How could a small helical protein hold on to a surface where strands and loops mixed charged, polar and greasy side chains? Any polar group it covered would give up water and need a new partner. That was the problem posed by an acyl dehydratase from Sulfobacillus. The structures and binding effects described here were all inferred by computation, never measured.

The target had this sequence: MFDRNFESFNVGDTYISSSRTIRPEDIDIFAEWSGDHYPLHTDETYAKSTRYGERILHGLGTLSISFGLIPLKAPEVIALYGLDHVRFLRPVTIGMAIHVRLVCTNLRHHEQGGIVQVHMTTEDHDGNPLMSAEITMLMRRQS

The starting binder, 82 residues long, had this one: DAEESELKLMKAMASIDVKTFAEAAEEYVKDNPDAPEKAKELAEKAKKLYESGKANSQAGLQEFVKVVNGFEDILQEKNGGV

The predicted pose of the binder on its target:
């Protein structure tokens, strides 16, 4: 998706990523790396007692994995400019296969490049939304 | 029926397609009479954007994205966060 210059984008452009299955190690790595050891994610006994019934991936872990499913190409991507309206819609559990759907919703010029805005949805294998976000990328312009 | 229309709406949200969303939102409101008043307002706005053709412009598409975001808020409140 973000592997081309700003001028190559059209509103309505759609990208669907490959799938990734969530492993127990994905949760444990995120907890260790981020420092977020909240027991809903890290303690099976505690998580079993909650309305979720099992350990769930951190919302920010889902966001991070989702972004990792999006192709980025140097030097076309200047920066992740921002995130807006991030919503966690359903829990993400061990064994779920997830993928990302992007739809380009806005294009505008910026002093340092071109702004590309996309609606991102992370979906399970049946296409049910797990999370959503508005992503703003600062892309290289063609000179 | 009510559960089926909700799933259809959720999938339509991801497509960012005003026709698909407007049809799914209308069905959702019909099948879910206890839906929040905001859901009914957003469904009506989507219908108007579709019928007017305004969503074909960049400005109209931005208004449509706000409608989709509004339904994302409703679903988050109903199903909870993480």
């Amino acid at each position: 998706m973000f592997d081309r210059n700003f001028e190559s984008f059209n509103v309505g452009d759609t990208y669907i990523s490959s799938s990734r299955t969530i492993r127990p190690e994905d949760i444990d790595i995120f907890a260790e790396w981020s420092g977020d050891h909240y027991p809903l994610h890290t303690d099976e006994t505690y998580a079993k007692s909650t309305r979720y019934g099992e350990r769930i991936l951190h919302g920010l872990g889902t966001l991070s994995i989702s972004f990792g499913l999006i192709p980025l190409k140097a030097p076309e991507v200047i920066a992740l400019y921002g995130l807006d309206h991030v919503r966690f819609l359903r829990p993400v559990t061990i064994g779920m296969a997830i993928h990302v759907r992007l739809v380009c919703t806005n294009l505008r010029h910026h002093e340092q490049g071109g702004i590309v805005q996309v609606h991102m949805t992370t979906e399970d294998h049946d296409g049910n939304p797990l999370m959503s976000a508005e992503i703003t990328m600062l892309m290289r312009r063609q000179s | 029926d009510a559960e089926e229309s909700e799933l259809k709406l959720m999938k339509a949200m991801a497509s960012i397609d005003v026709k698909t969303f407007a049809e799914a939102a209308e069905e959702y409101v019909k099948d879910n009479p206890d839906a929040p008043e905001k859901a009914k307002e957003l469904a009506e706005k989507a219908k108007k954007l579709y019928e007017s053709g305004k969503a074909n412009s960049q400005a109209g598409l931005q208004e449509f994205v706000k409608v989709v975001n509004g339904f994302e808020d409703i679903l988050q409140e109903k199903n909870g966060g993480v």

We began with K to A at position 11, in the binder's first helix, where lysine hydrogen-bonded to the target's D126 backbone and lay against G127. Predicted binding hardly moved. Alanine made no lasting contact, so the lysine's interactions seemed dispensable. The starting binder remained the current lead.

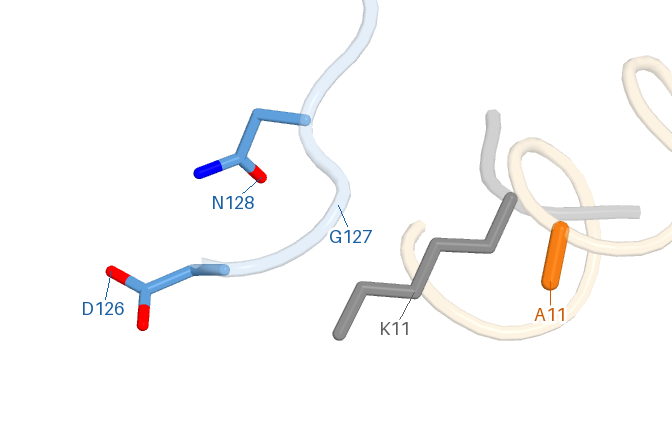
K to A at position 11 near target D126, G127 and N128, with the old side chain gray, the new one orange and the target's residues blue. Only one of the repeated predictions is pictured each time, with dashes for its possible hydrogen bonds; the text follows the consensus of the predictions, so the two can differ.

Next came D to N at position 73, in the fourth helix, where aspartate hydrogen-bonded to target H85 and formed a salt bridge with R87. Affinity was expected to stay about level, and aspartate was retained. Asparagine hydrogen-bonded to both partners, apparently making up for the missing charge.

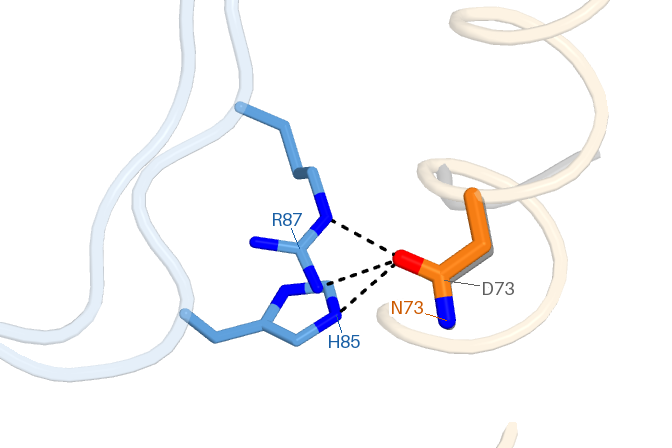
D to N at position 73, beside target H85 and R87.

In the binder's tail, G to A at position 81 replaced a glycine whose backbone hydrogen-bonded to target Y52. This left predicted binding essentially unchanged, and glycine stayed. Alanine only grazed target R51, Y52 and F88, suggesting that the lost bond mattered little.

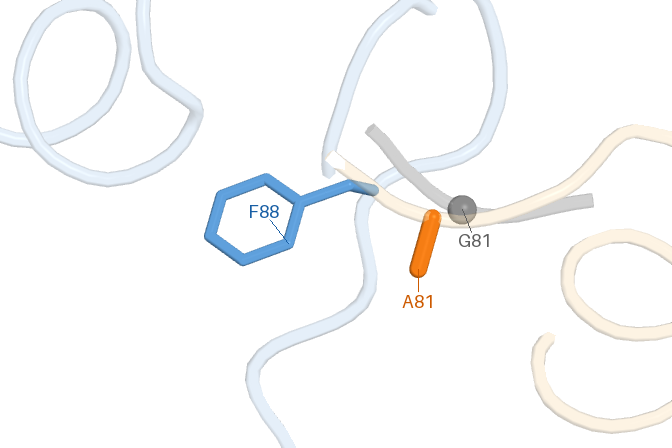
G to A at position 81, near target F88.

One design combined I to M at position 16, L to M at position 61 and V to F at position 82. On the target, isoleucine had rested against V103 and H119, leucine against T105, and valine against I56. The combination was predicted to strengthen binding and became the current lead. Binder M16 kept the same partners, M61 added target V11, and F82 spread across target Y52, I56 and F88 through P91, although binder N79 lost its backbone bond to target R51. Burying more nonpolar surface probably helped, but no single mutation could be credited.

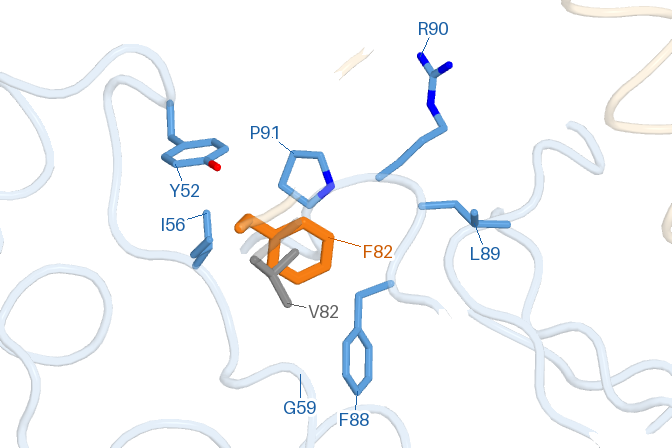
V to F at position 82, among target Y52, I56 and F88 through P91.

Then came S to H at position 15 with Q to A at position 76. Serine had brushed target R101 and V103, while glutamine lay against R87 and hydrogen-bonded to the F88 backbone. Together they were expected to enhance affinity, and both were carried forward. Histidine settled against target R101, alanine still met R87, and the backbone of binder F82 gained a hydrogen bond to that of target G59. Either the added ring or a better-seated tail might have been responsible.

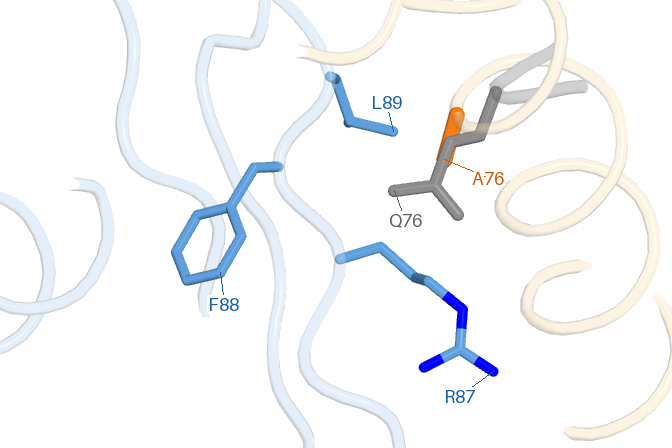
Q to A at position 76, beside target R87, F88 and L89.

Another design paired D to Q at position 73 with G to F at position 80. Aspartate had engaged target H85 and R87, and the glycine backbone had hydrogen-bonded to R51. Binding was predicted to weaken, so the current lead stood. Glutamine held only target R87, and phenylalanine covered Y52 and F88 through R90, while binder F82 lost its bond to target G59. The extra packing apparently failed to repay the lost polar contacts.

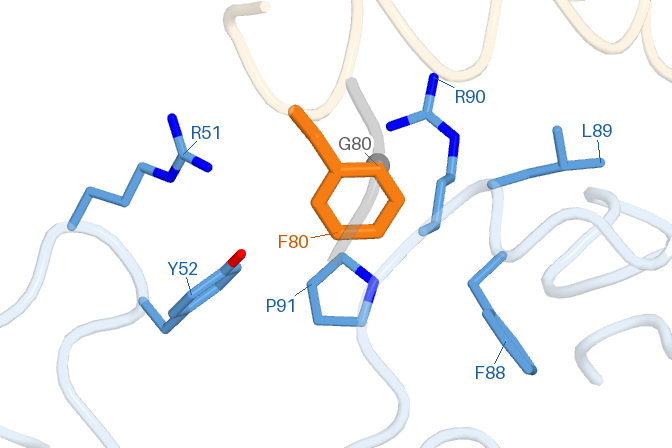
G to F at position 80, among target R51, Y52 and F88 through P91.

Q to R at position 58 replaced a glutamine that touched target V11 and hydrogen-bonded to N106 and the L107 backbone. Expected affinity was much the same, and the mutation was dropped. Of those contacts, arginine kept only the N106 bond, hinting that this spot was forgiving.

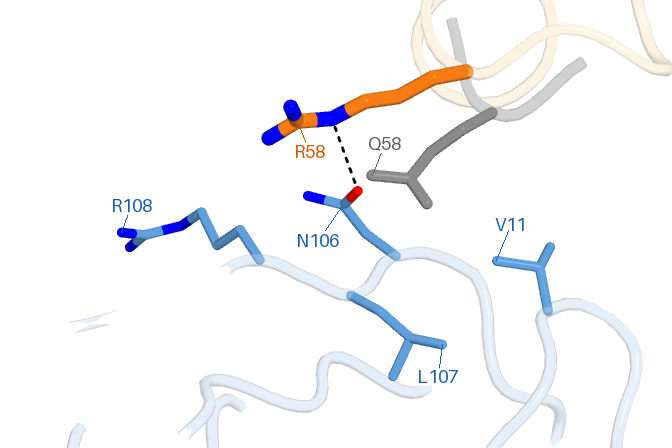
Q to R at position 58, near target V11, N106, L107 and R108.

Nearby, M to S at position 61 shortened the side chain lying over target V11 and T105. This was expected to reduce affinity, and methionine stayed. Serine hydrogen-bonded to the target's T105 backbone, but neither it nor binder Q58 now covered V11. A small polar group was probably a poor substitute for hydrophobic bulk.

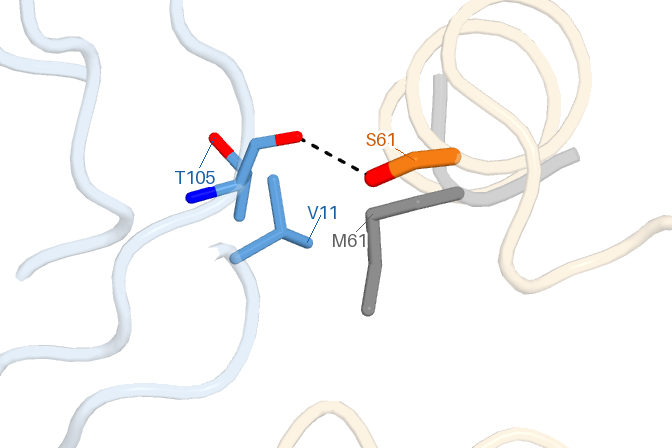
M to S at position 61, beside target V11 and T105.

The next design carried M to F at position 13, E to Q at position 72 and D to N at position 73. Methionine had skimmed target L89 and H119. Glutamate had hydrogen-bonded to target H85, H119 and S132, close to the like-charged E134, and aspartate had held H85 and R87. Binding was predicted to weaken sharply, and nothing was kept. Phenylalanine grazed target H119, glutamine retained only S132, and asparagine bonded to H85 and R87, while binder N69 lost its bond to target E134. Since N73 alone had been tolerated earlier, suspicion fell on the other mutations, or on removing both neighboring acids together.

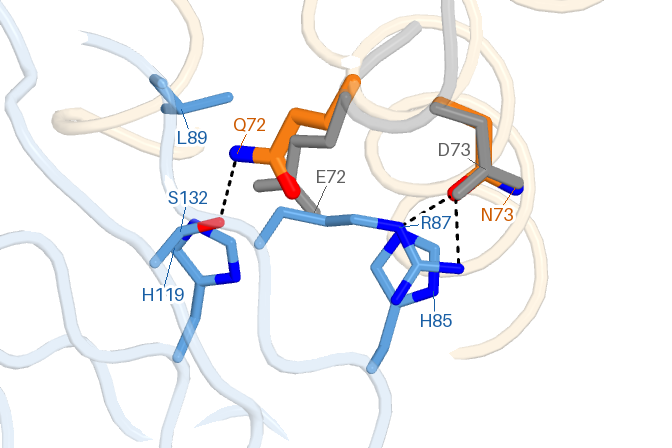
E to Q at position 72 and D to N at position 73, near target H85, R87, H119 and S132.

We then saw K to H at position 11, A to H at position 14 and G to V at position 81. Lysine had contacted target D126 and G127, alanine had sat against T121, and glycine had brushed Y52 and F88. The set was expected to reduce affinity greatly and was discarded. Binder H11 hydrogen-bonded to target N128, H14 met target R101 and T121 and bonded to E123 and the G127 backbone, and V81 reached target F88, R90 and P91. Binder H15 lost target R101, perhaps through crowding, but the contacts did not readily explain so large a setback.

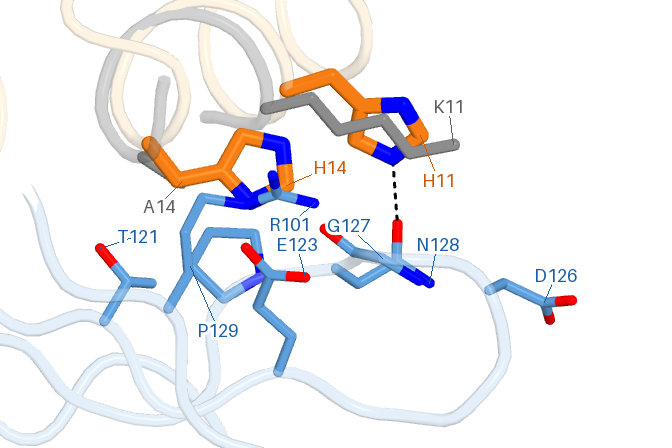
A to H at position 14 and K to H at position 11, near target R101, T121, E123, G127 and N128.

L to F at position 75 changed a fourth-helix leucine that had no persistent contact with the target. The mutation was predicted to strengthen binding and joined the current lead. The ring only skimmed target L89, yet the backbone of binder M13 gained a hydrogen bond to target H119, and binder F82 reached target Y38. The benefit may therefore have been indirect, through a shift in how the binder sat.

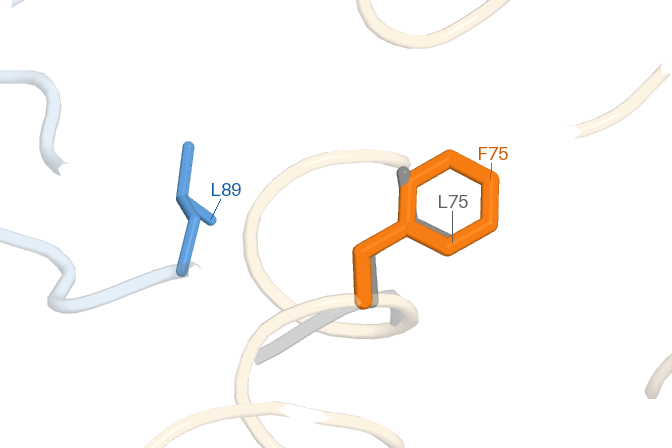
L to F at position 75, near target L89.

F to L at position 75 then arrived with N to T at position 79. Phenylalanine had lightly touched target L89, and asparagine had grazed R51 and L89 through P91. This pair was expected to reduce affinity and was set aside. Threonine hydrogen-bonded to the target's L89 backbone, leucine found no stable partner, binder M13 lost its bond to target H119, and binder F82 traded target Y38 for I56, F88 and R90. That fitted an undoing of the previous gain, though threonine might have contributed.

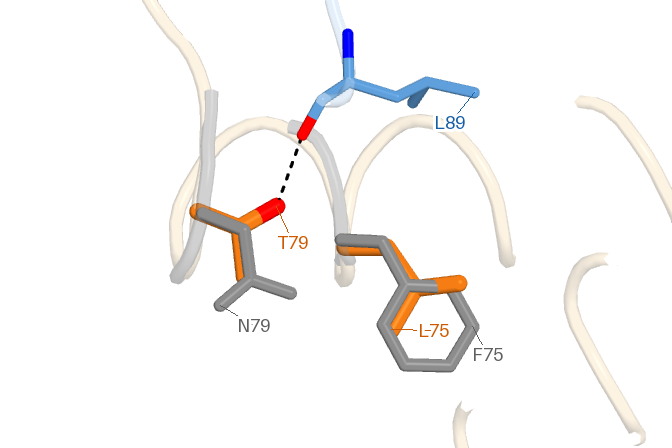
N to T at position 79 and F to L at position 75, near target L89.

Next were M to V at position 13 and G to R at position 80. Both old residues had made backbone hydrogen bonds, methionine to target H119 and glycine to R51 and Y52. The prediction was weaker binding, leaving the current lead in place. Valine merely brushed target H119 and T121. Arginine kept the R51 bond and binder G81 took over target Y52, but binder F82 left target Y38 and L40. A branched residue in the helix or a less flexible tail could have been the cost.

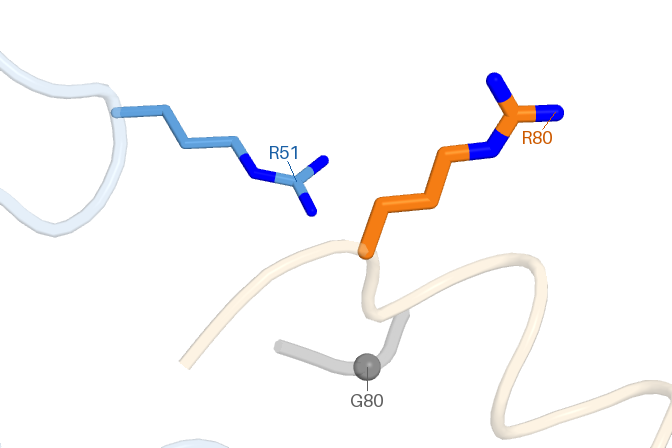
G to R at position 80 near target R51, with the old binder overlaid on the new pose.

M to Y at position 13 and G to A at position 80 altered the same partners of target H119, R51 and Y52. They were predicted to weaken binding severely, and neither was adopted. Tyrosine lay against target L89 and P129, alanine scarcely reached R51, and the backbone bonds at both positions were gone. The tail may have needed glycine's conformational freedom, although position 80 was never changed alone.

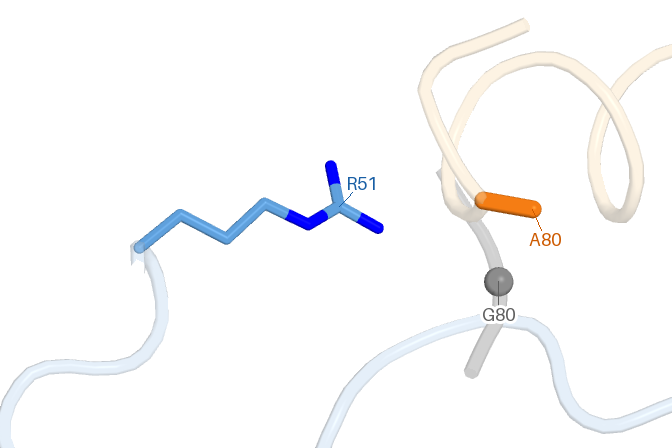
G to A at position 80 near target R51, with the old binder overlaid on the new pose.

A to P at position 2 involved an alanine with no lasting target contact. No real change in affinity was expected, and alanine stayed. Proline also found no partner, and was probably tolerated because it sat at the start of a helix.

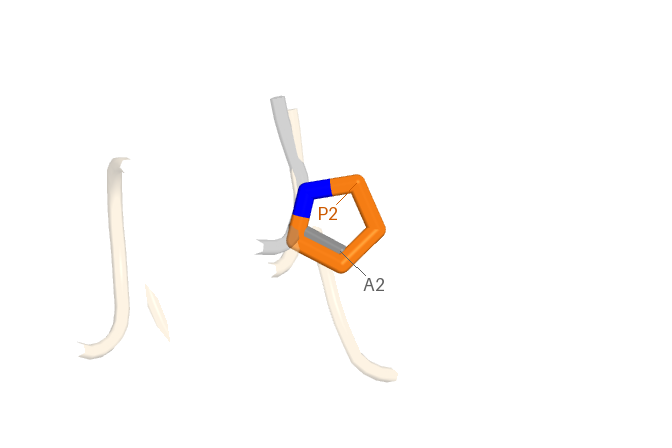
A to P at position 2, with no target residue close enough to show.

Another design joined T to K at position 20, M to Y at position 61 and A to S at position 76. Threonine had lacked a steady partner, methionine had covered target V11 and T105, and alanine had met R87. Predicted binding held about even, so the current lead stood. Lysine stayed free, tyrosine covered the same patch as methionine, and serine added a bond to the target's F88 backbone, while binder M13 lost its bond to target H119. Gains and losses may have canceled.

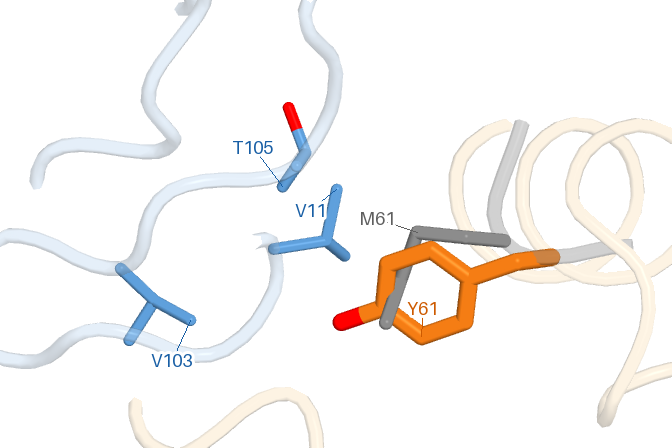
M to Y at position 61, beside target V11, V103 and T105.

The best design overall thus carried H15, M16, M61, F75, A76 and F82. It was predicted to bind far more strongly than the starting binder, through a confidently modeled interface.

Its sequence was: DAEESELKLMKAMAHMDVKTFAEAAEEYVKDNPDAPEKAKELAEKAKKLYESGKANSQAGMQEFVKVVNGFEDIFAEKNGGF

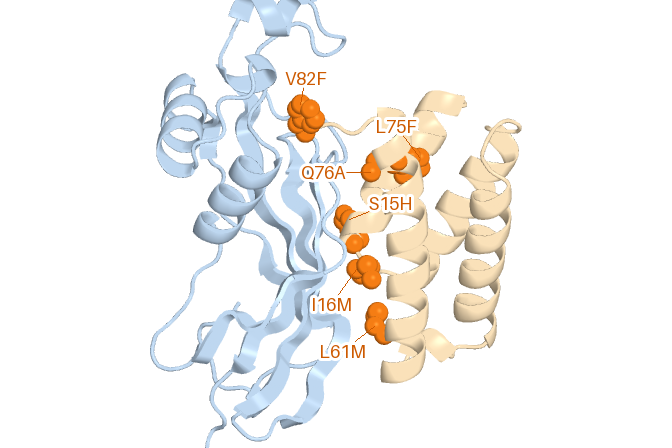
The whole final complex, with the target pale blue, the binder pale orange and side chains that differed from the start as orange spheres.

So what did this target want? The predictions favored substantial nonpolar side chains at binder position 61, over target V11 and T105, and at 16, over target V103 and H119. They favored phenylalanine at 75 and, in combination with other mutations, histidine at 15, a small residue at 76 and an aromatic ring at 82, which ended up against target Y38, L40 and H41. Binder N69, E72 and D73 supplied the polar center, hydrogen-bonding to target H85, H119, S132 and E134 and pairing with R87.

The clearest thing to avoid was a small polar residue at 61. On the less direct evidence of combined mutations, the predictions also favored keeping binder M13, a small A14 and a flexible G80, and not neutralizing positions 72 and 73 together. Extra contacts alone did not guarantee stronger predicted binding.